# A nanobody against molybdenum cofactor biosynthesis protein D

The binder covers a surface where an exposed β-strand runs beside a helix, with aliphatic side chains between them and acidic residues along the rim. The target is molybdenum cofactor biosynthesis protein D from Methanomicrobiales, or possibly one domain of it. Every structure and outcome here is computed rather than measured, with effects judged by comparing predicted interfaces.

Target sequence: MQIRVRAFARLREAIGGDLTLEVPRGATMAGLLAAVGEVSGEAHKALFGKNGELQGYVILMHNGRRVRRAEVETLALADGDEVALFPPVAGG

Starting nanobody: QLQLVESGGGLVQAGGSMRLSCAASRNIIYYNVGWHRQAPGKQRELVAKIVGGILIYADSVKGRFTISRDNTKNTVYLQMNSLKVEDTAVYYCAAFDTSEEEEYWGQGTQVTVSS

A model of the two together, with the target as the first chain:
């Protein structure tokens, strides 16, 4: 099952650009984000805090729709899905 | 100390194929292992990585490159198909132990793709 991950601004530099991941069937958003965080130490620090929780400033999109933090552990992914990671947008 | 030695690089025509190997000095089953590359004058970039049962590819190589490993031989492979001139770079094998935050790198092997 293939998922495309796009990262923007400082998150893009930490993660190293756009990625394609081959994940097991039944993978969740949480599993995907954990794998992206293992790309490098910089990627991990950008995505996760010391508790292992997703950084509060990360904006997460799934196929163009914003994902709430409560959904991350249960949101199932499908083949061909696109996930986008943004830092917060400054007000102007 | 983990030592990584790349091999398999060389000169190849565009459209061709090449397989890189990375021999590890000891068991690598618990490492996140992968390949990075650096073209002249550019920053080193991720090519492919294995994280548990998940394969990660840079979009620029997706569908053309395949990463694999053989834990019985302590070896990581990168199969490169449909090579393009822009794939020309030094390719580095890397292993990362997330529990100890230790990174190990090979010396690199040159891949040159000519038109």
């Amino acid at each position: 099952m293939q998922i495309r991950v796009r990262a923007f601004a400082r998150l893009r530099e930490a993660i190293g650009g756009d990625l394609t991941l081959e994940v097991p069937r039944g993978a969740t958003m949480a599993g995907l984000l954990a794998a992206v965080g293992e790309v490098s130490g910089e990627a991990h620090k950008a995505l996760f805090g010391k508790n292992g929780e997703l950084q509060g400033y990360v904006i997460l999109m799934h196929n163009g729709r914003r994902v709430r933090r409560a959904e991350v552990e249960t949101l199932a992914l499908a083949d061909g899905d696109e996930v986008a990671l943004f830092p917060p947008v400054a007000g102007g | 100390q983990l030592q990584l030695v790349e091999s398999g690089g060389g000169l190849v025509q565009a459209g061709g194929s090449m397989r890189l190997s990375c021999a590890a000095s000891r068991n690598i089953i618990y490492y996140n292992v992968g390949w990075h590359r650096q073209a002249p004058g550019k920053q080193r970039e991720l090519v492919a990585k294995i994280v548990g049962g998940i394969l990660i590819y840079a979009d620029s190589v997706k569908g053309r490159f395949t990463i694999s490993r053989d834990n019985t031989k302590n070896t990581v492979y990168l199969q490169m198909n449909s090579l393009k001139v822009e794939d020309t770079a030094v390719y580095y094998c890397a292993a990362f132990d997330t529990s100890e935050e230790e990174e190990y790198w090979g010396q690199g092997t040159q891949v040159t793709v000519s038109s």

Numbering runs sequentially along each chain and follows no antibody scheme. At the start, binder Leu55, Tyr57 and Asp59 pair backbone to backbone with target Glu22, Thr20 and Asp18. Binder Ile54 and Ile56 reach between strand and helix, while Asn32, Leu46, Lys49 and Val51 meet the helix. Each trial makes replacements in the incumbent, the best binder so far, and they carry forward only if the variant takes its place.

## CDR2 along the strand and helix

Trial 1 makes Lys49→Ile, Val51→Asn, Ile56→Phe and Tyr57→Ile. Lys49 and Tyr57 hydrogen-bond to the target backbone at Val39 and Thr20, and Val51 and Ile56 both touch target Ala35. In this variant, predicted recognition is far poorer. No reliable pose emerges, so the damage cannot be traced to one replacement.

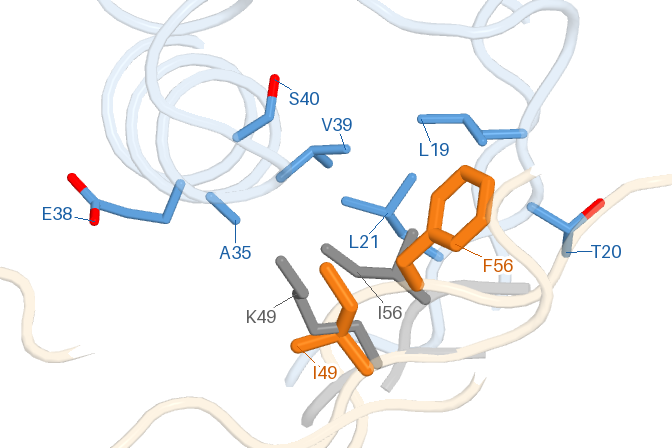
Ile56→Phe and Lys49→Ile are laid onto the earlier pose near target Leu19, Leu21, Ala35 and Val39, with old side chains gray, new ones orange and target residues blue. Only one of the repeated predictions is pictured each time, with dashes for its possible hydrogen bonds; a bond that most other predictions lack is treated as absent in the text.

Trial 2 evaluates Ile56→Phe and Ala58→Gly. Ile56 rests on target Leu19, Leu21, Ala35 and Val39, while Ala58 grazes target Asp18 and Leu19. This binder is predicted to bind far more weakly than the incumbent. Its placement is uncertain; the ring may crowd the groove, or glycine may loosen the strand.

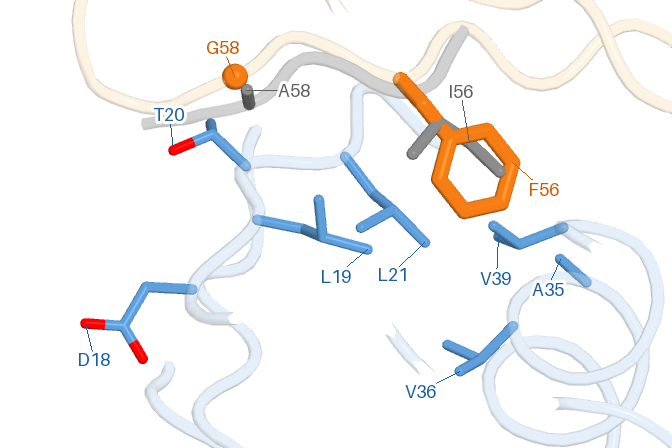
Ile56→Phe and Ala58→Gly appear with target Asp18, Leu19, Leu21, Ala35 and Val39.

Trial 3 brings Leu55→Gln and Tyr57→His, replacing two side chains that lie against target Glu22. Against the incumbent, the prediction is far worse, with no settled pose. Both new residues can still make backbone hydrogen bonds, which suggests that side-chain packing or strand preference also matters.

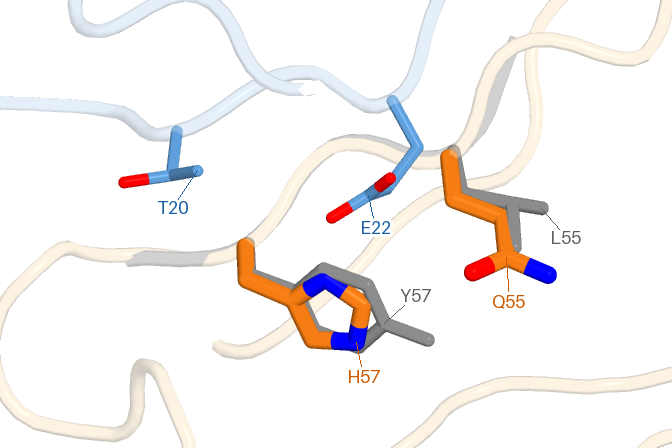
Leu55→Gln and Tyr57→His are shown beside target Thr20 and Glu22.

Trial 4 combines Ile54→Lys, Ile56→Tyr and Tyr57→Ala. The isoleucines share target Leu21 and Ala35, and Tyr57 pairs with target Thr20. Modelled recognition is far poorer, and the binder cannot be placed reliably. Putting polar groups into an aliphatic groove is a plausible cost.

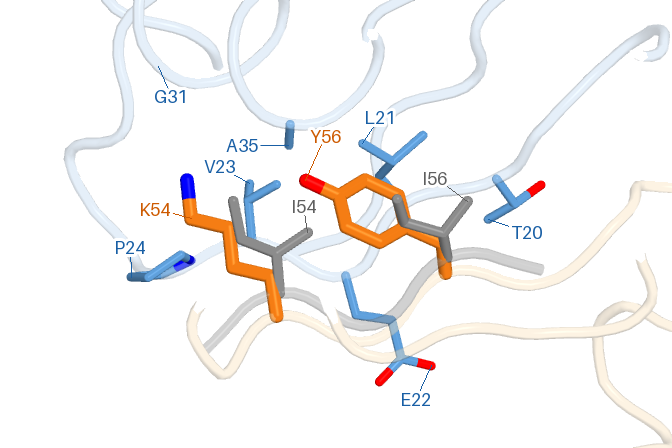
Ile54→Lys and Ile56→Tyr are overlaid on the earlier pose near target Leu21, Val23 and Ala35.

Trial 5 evaluates Asn32→Asp, Ile54→Glu and Ile56→Phe. Asn32 hydrogen-bonds to target Glu38, and the isoleucines cover target Leu21 and Ala35. Binding is expected to be far weaker than the incumbent's. No dependable pose results, possibly because one new carboxylate would face an acid and the other a nonpolar patch.

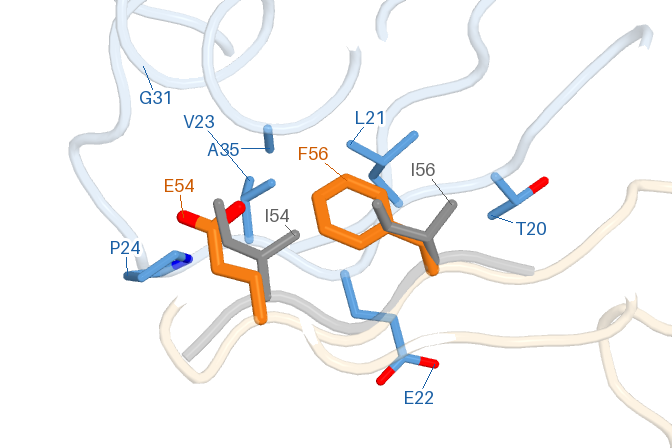
Ile54→Glu and Ile56→Phe are laid onto the earlier pose beside target Leu21, Val23 and Ala35.

Trial 6 makes Val51→Ile, Ile56→Met and Tyr57→Phe. Val51 touches target Ala35 and Glu38, Ile56 occupies the groove, and Tyr57 leans on target Glu22. The prediction is worse than the incumbent's. Met56 reaches the same four target residues and Phe57 keeps the backbone bond, but Ile51 loses target Ala35 and Phe57 loses target Glu22. Shape seems to matter even when hydrophobic character is kept.

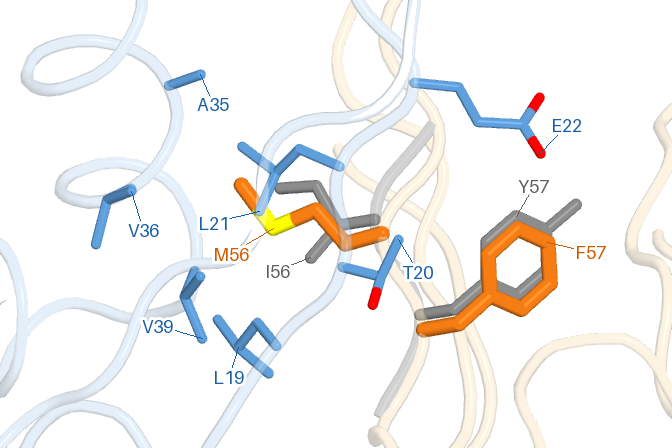
Ile56→Met and Tyr57→Phe appear with target Leu19 through Glu22, Ala35 and Val39.

Trial 7 pairs Ile54→Leu with Leu55→Asp. Ile54 contacts target Leu21, Val23 and Ala35, and Leu55 lies on target Glu22. Predicted recognition is far poorer, with no trustworthy pose. Aspartate may repel the glutamate, and both new residues favor strands less than those they replace.

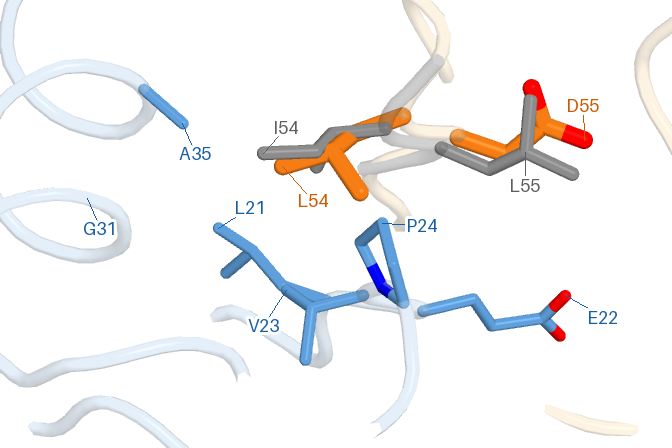
Ile54→Leu and Leu55→Asp are overlaid on the earlier pose near target Leu21, Glu22 and Val23.

Trial 8 evaluates Leu55→Phe, Ile56→Leu and Tyr57→His, in the stretch that follows target Leu19 through Glu22. Computed binding is far weaker than the incumbent's. The pose is unresolved, although losing the β-branched shape at binder position 56 may contribute.

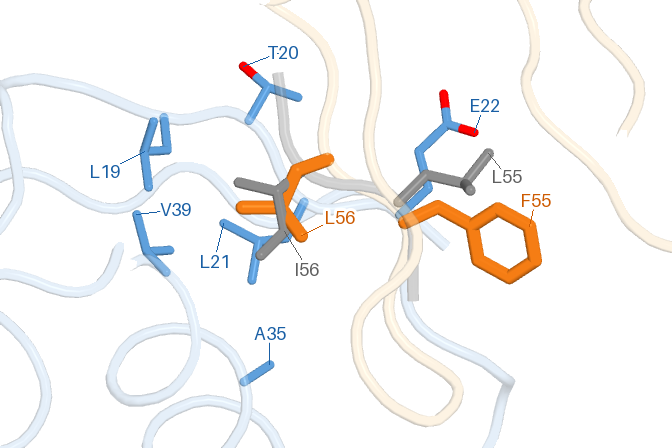
Ile56→Leu and Leu55→Phe are shown with target Leu19, Leu21, Glu22, Ala35 and Val39.

## CDR3 at the helix end, and the adjoining groove

Trial 9 makes Tyr30→Asn and Glu103→Asp, at positions with no consistent target contact. The prediction is far better, and this variant becomes the incumbent. Asp103 rests against target Ser40 and hydrogen-bonds to the backbone of target Gly41, while Asn30 has no regular partner. Binder Asn32 and Leu46 gain bonds to the target backbone at Glu38 and Gly16, and Ile56 loses target Val39. The shorter acid probably suits the helix end, though an indirect effect of Asn30 cannot be excluded.

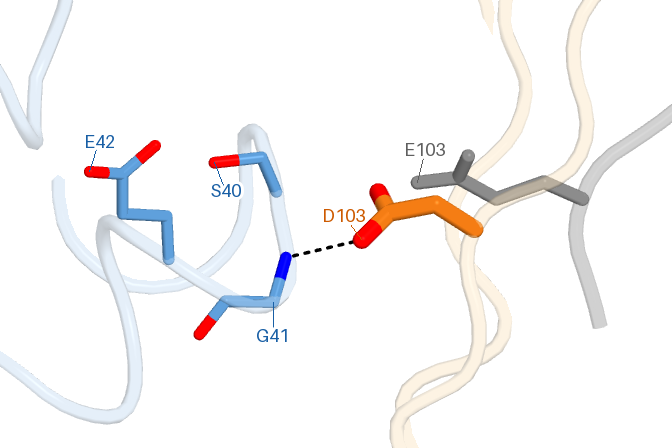
Glu103→Asp appears beside target Ser40, Gly41 and Glu42.

Trial 10 combines Ile54→Arg and Asp103→Glu. Ile54 sits on target Leu21, Val23 and Ala35, and Asp103 on target Ser40 and Gly41. Modelled recognition is far poorer, and placement is uncertain. Charge in the groove and the return of the longer acid are both possible causes.

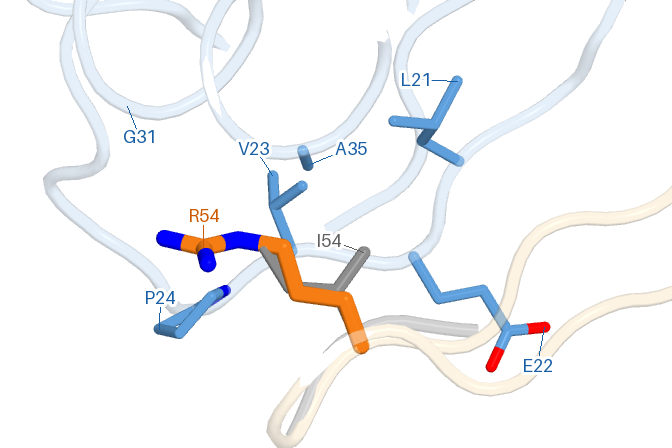
Ile54→Arg is shown with target Leu21, Val23, Pro24 and Ala35.

Trial 11 evaluates Leu55→Asn, Ile56→Gln and Phe96→Leu. The first two contact target Glu22 and the groove respectively, while Phe96 covers target Glu38 through Gly41 and His44. This binder is predicted to bind far more weakly than the incumbent. It finds no clear pose, perhaps because two patches lose nonpolar surface together.

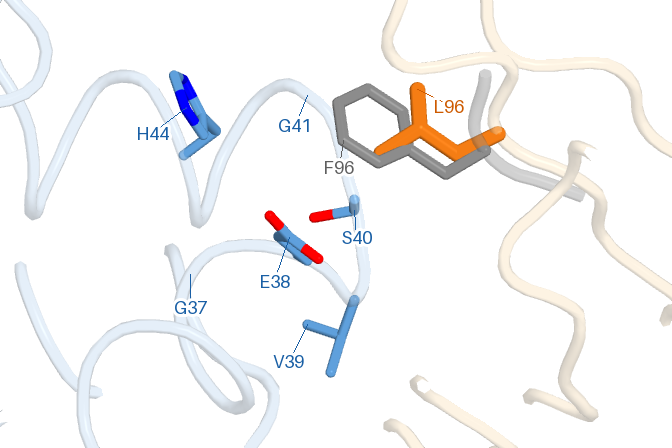
Phe96→Leu is laid onto the earlier pose beside target Gly37 through Gly41 and His44.

Trial 12 makes Phe96→Tyr, Glu100→Thr and Glu102→Thr. Only Phe96 consistently touches the target, at the helix end. The prediction is better, making this the incumbent. Tyr96 covers target Glu38 through Gly41 but not His44, neither threonine makes a lasting contact, and binder Lys62 loses its packing against target Glu22. The contacts do not explain the gain, though shedding two negative charges may help against an acidic surface.

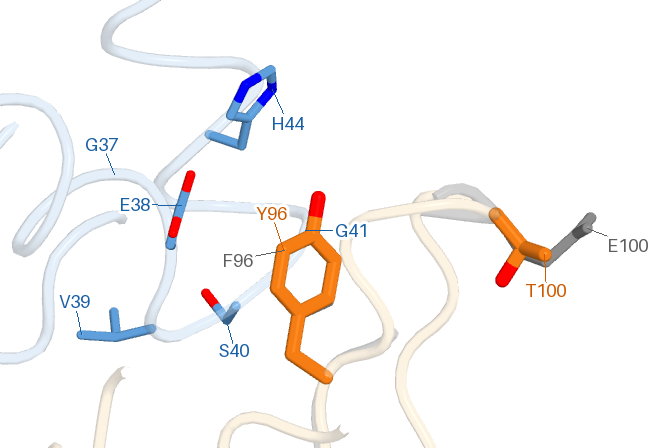
Phe96→Tyr and Glu100→Thr appear with target Gly37 through Gly41 and His44.

## Around target Glu38

Trial 13 pairs Asn32→Asp with Thr98→Lys. Asn32 bonds to the backbone of target Glu38, and Thr98 lies against that residue. Predicted recognition is far poorer. Asp32 puts a negative charge near the glutamate, Lys98 has no stable contact, and binder Leu46 leaves target Gly16 and Leu19, although Lys49 gains a bond to the target's Glu38 backbone. Repulsion between the acids is the likeliest reason.

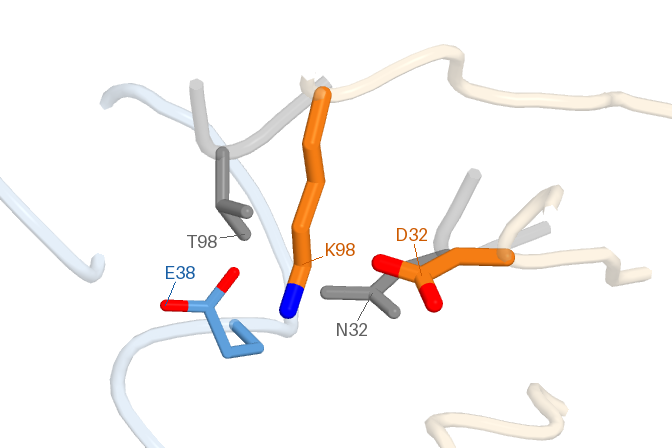
Asn32→Asp and Thr98→Lys are shown with target Glu38.

Trial 14 evaluates Asn32→Ala, Ser99→Ala and Glu101→Gly. Asn32 bonds to target Glu38, Ser99 has no regular partner, and Glu101 brushes target His44. This binder is expected to bind about as strongly as the incumbent, which stays. Ala32 nestles against target Glu38, while the other two new residues make no steady contact. Binder Leu46 loses target Gly16, and Tyr96 loses target Val39. The hydrogen bond from position 32 appears dispensable.

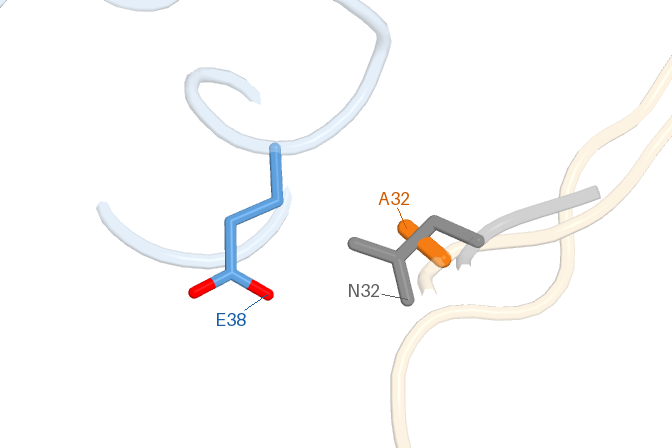
Asn32→Ala appears beside target Glu38.

Trial 15 makes Asn32→Leu and Val51→Ile. Both old residues meet target Glu38, and Val51 also touches target Ala35 and Val39. Against the incumbent, the prediction is far worse, without a reliable pose. Two bulkier side chains may hold the helix too far away.

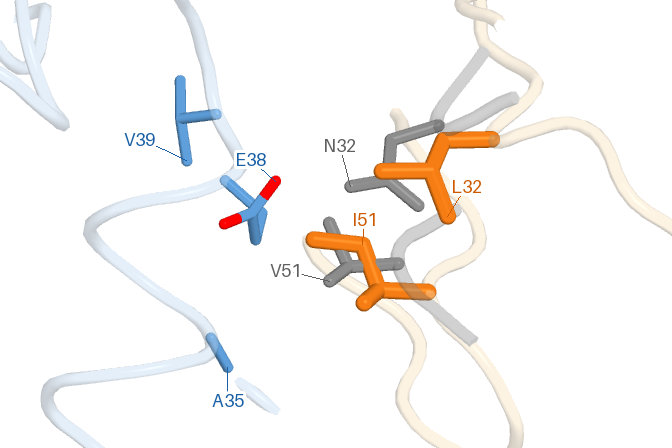
Val51→Ile and Asn32→Leu are shown with target Ala35, Glu38 and Val39.

## The paired strand and the surrounding loops

Trial 16 combines Val51→Ile, Tyr57→Pro and Glu101→Ser. Val51 rests on the target helix, Tyr57 pairs with target Thr20, and Glu101 skims target His44. Modelled recognition is far poorer, and no pose is convincing. Proline lacks an amide hydrogen and probably disrupts the strand pairing.

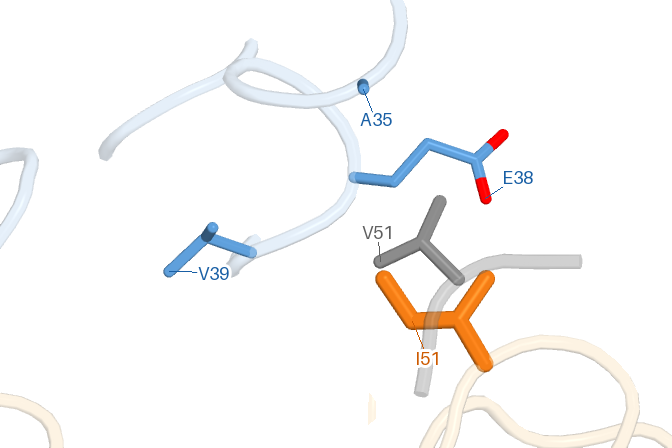
Val51→Ile appears with target Ala35, Glu38 and Val39.

Trial 17 evaluates Ile54→Leu, Leu55→Gly, Ala58→Leu and Asp103→Tyr. The first three line the target strand between Asp18 and Val23, Ala58 only lightly, and Asp103 meets target Ser40 and Gly41. Computed binding is far weaker than the incumbent's. Placement is uncertain; the replacements may disturb the strand and the helix end at once.

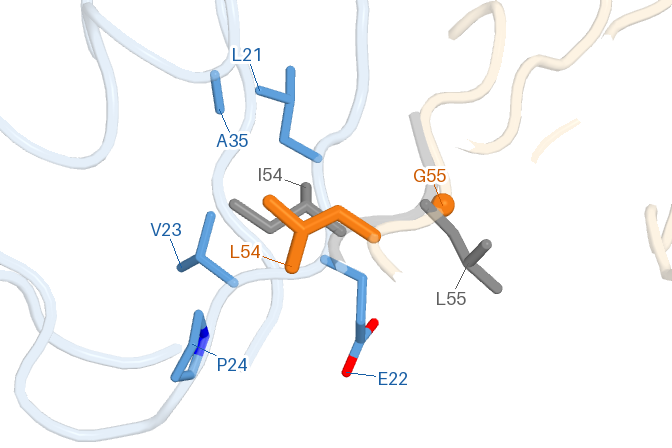
Ile54→Leu and Leu55→Gly are shown with target Leu21 through Pro24 and Ala35.

Trial 18 makes Asn32→Ala, Leu55→Tyr, Asp97→Ser and Thr98→Lys. Asn32 and Thr98 contact target Glu38, Leu55 pairs with target Glu22, and Asp97 has no consistent partner. The prediction is better, and this variant becomes the incumbent. Ala32 and Lys98 lie against target Glu38, Tyr55 keeps only the backbone bond, and Ser97 has no regular contact. Binder Ile54 gains target Pro24, Leu46 loses target Gly16, and the charge of Asp59 no longer sits close to target Asp18. A less negative CDR3 may help, though no replacement is isolated. Lys98 is tolerated here, which points toward Asp32 as the problem in trial 13.

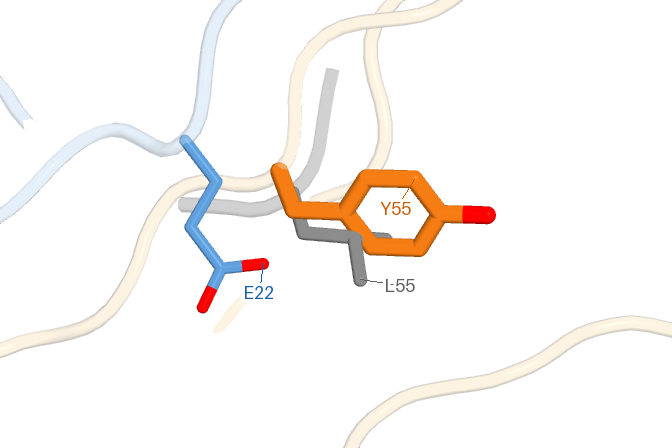
Leu55→Tyr appears beside target Glu22.

Trial 19 combines Ala32→Gln, Tyr55→Lys, Tyr57→Lys and Ala58→Tyr. Ala32 touches target Glu38, the tyrosines pair with target Glu22 and Thr20, and Ala58 grazes target Asp18 and Leu19. Predicted recognition is far poorer. The pairing survives, Gln32 bonds to target Glu38, and Tyr58 bonds to the backbone of target Ile15 while touching Gly16, Gly17 and Leu19. However, binder Lys49 shifts from target Val39 to Glu38, Leu46 loses target Leu19, and Asp59 again nears the charge of target Asp18. The new bonds may come at the cost of a poorer overall fit.

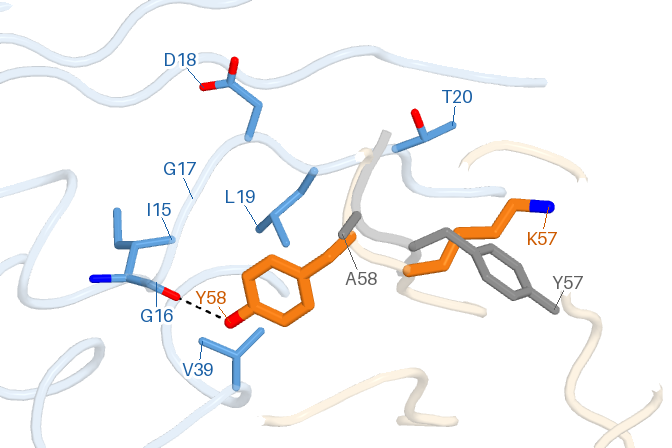
Ala58→Tyr and Tyr57→Lys are shown with target Ile15 through Thr20 and Val39.

## The whole interface

The best design comes from trial 18 and is predicted to be far better than the start, with a confidently modelled interface. It carries Tyr30→Asn and Glu103→Asp from trial 9; Phe96→Tyr, Glu100→Thr and Glu102→Thr from trial 12; and Asn32→Ala, Leu55→Tyr, Asp97→Ser and Thr98→Lys from trial 18.

Final sequence: QLQLVESGGGLVQAGGSMRLSCAASRNIINYAVGWHRQAPGKQRELVAKIVGGIYIYADSVKGRFTISRDNTKNTVYLQMNSLKVEDTAVYYCAAYSKSTETDYWGQGTQVTVSS

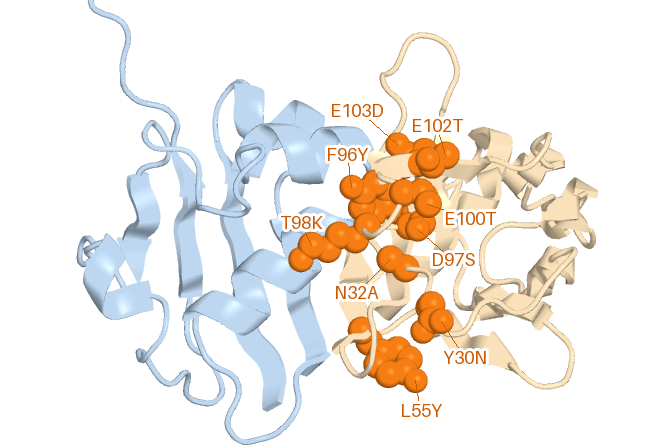
The final complex shows the target in pale blue and the binder in pale orange, with side chains that differ from the start as orange spheres.

## What this target wants from a binder

The predictions favor an intact binder strand, with positions 55, 57 and 59 paired to target Glu22, Thr20 and Asp18. Tyrosine suits 57, and leucine or tyrosine serves at 55. Beside them, the β-branched Val51, Ile54 and Ile56 cover the target's helix and groove, and every variant that changes one of these fares worse. Binder Leu46 and Lys49 hold target Val39, and in the final model Asp59 and Lys62 form salt bridges with target Arg6 and Glu22.

At the helix end, the predictions favor an aromatic ring at binder position 96, the short aspartate at 103, alanine or asparagine at 32, and fewer acids elsewhere in CDR3. Because replacements always come in groups, these preferences are inferences. The predictions argue against charged or aromatic residues in the groove, proline or glycine in the paired strand, and acids facing target Glu22 or Glu38.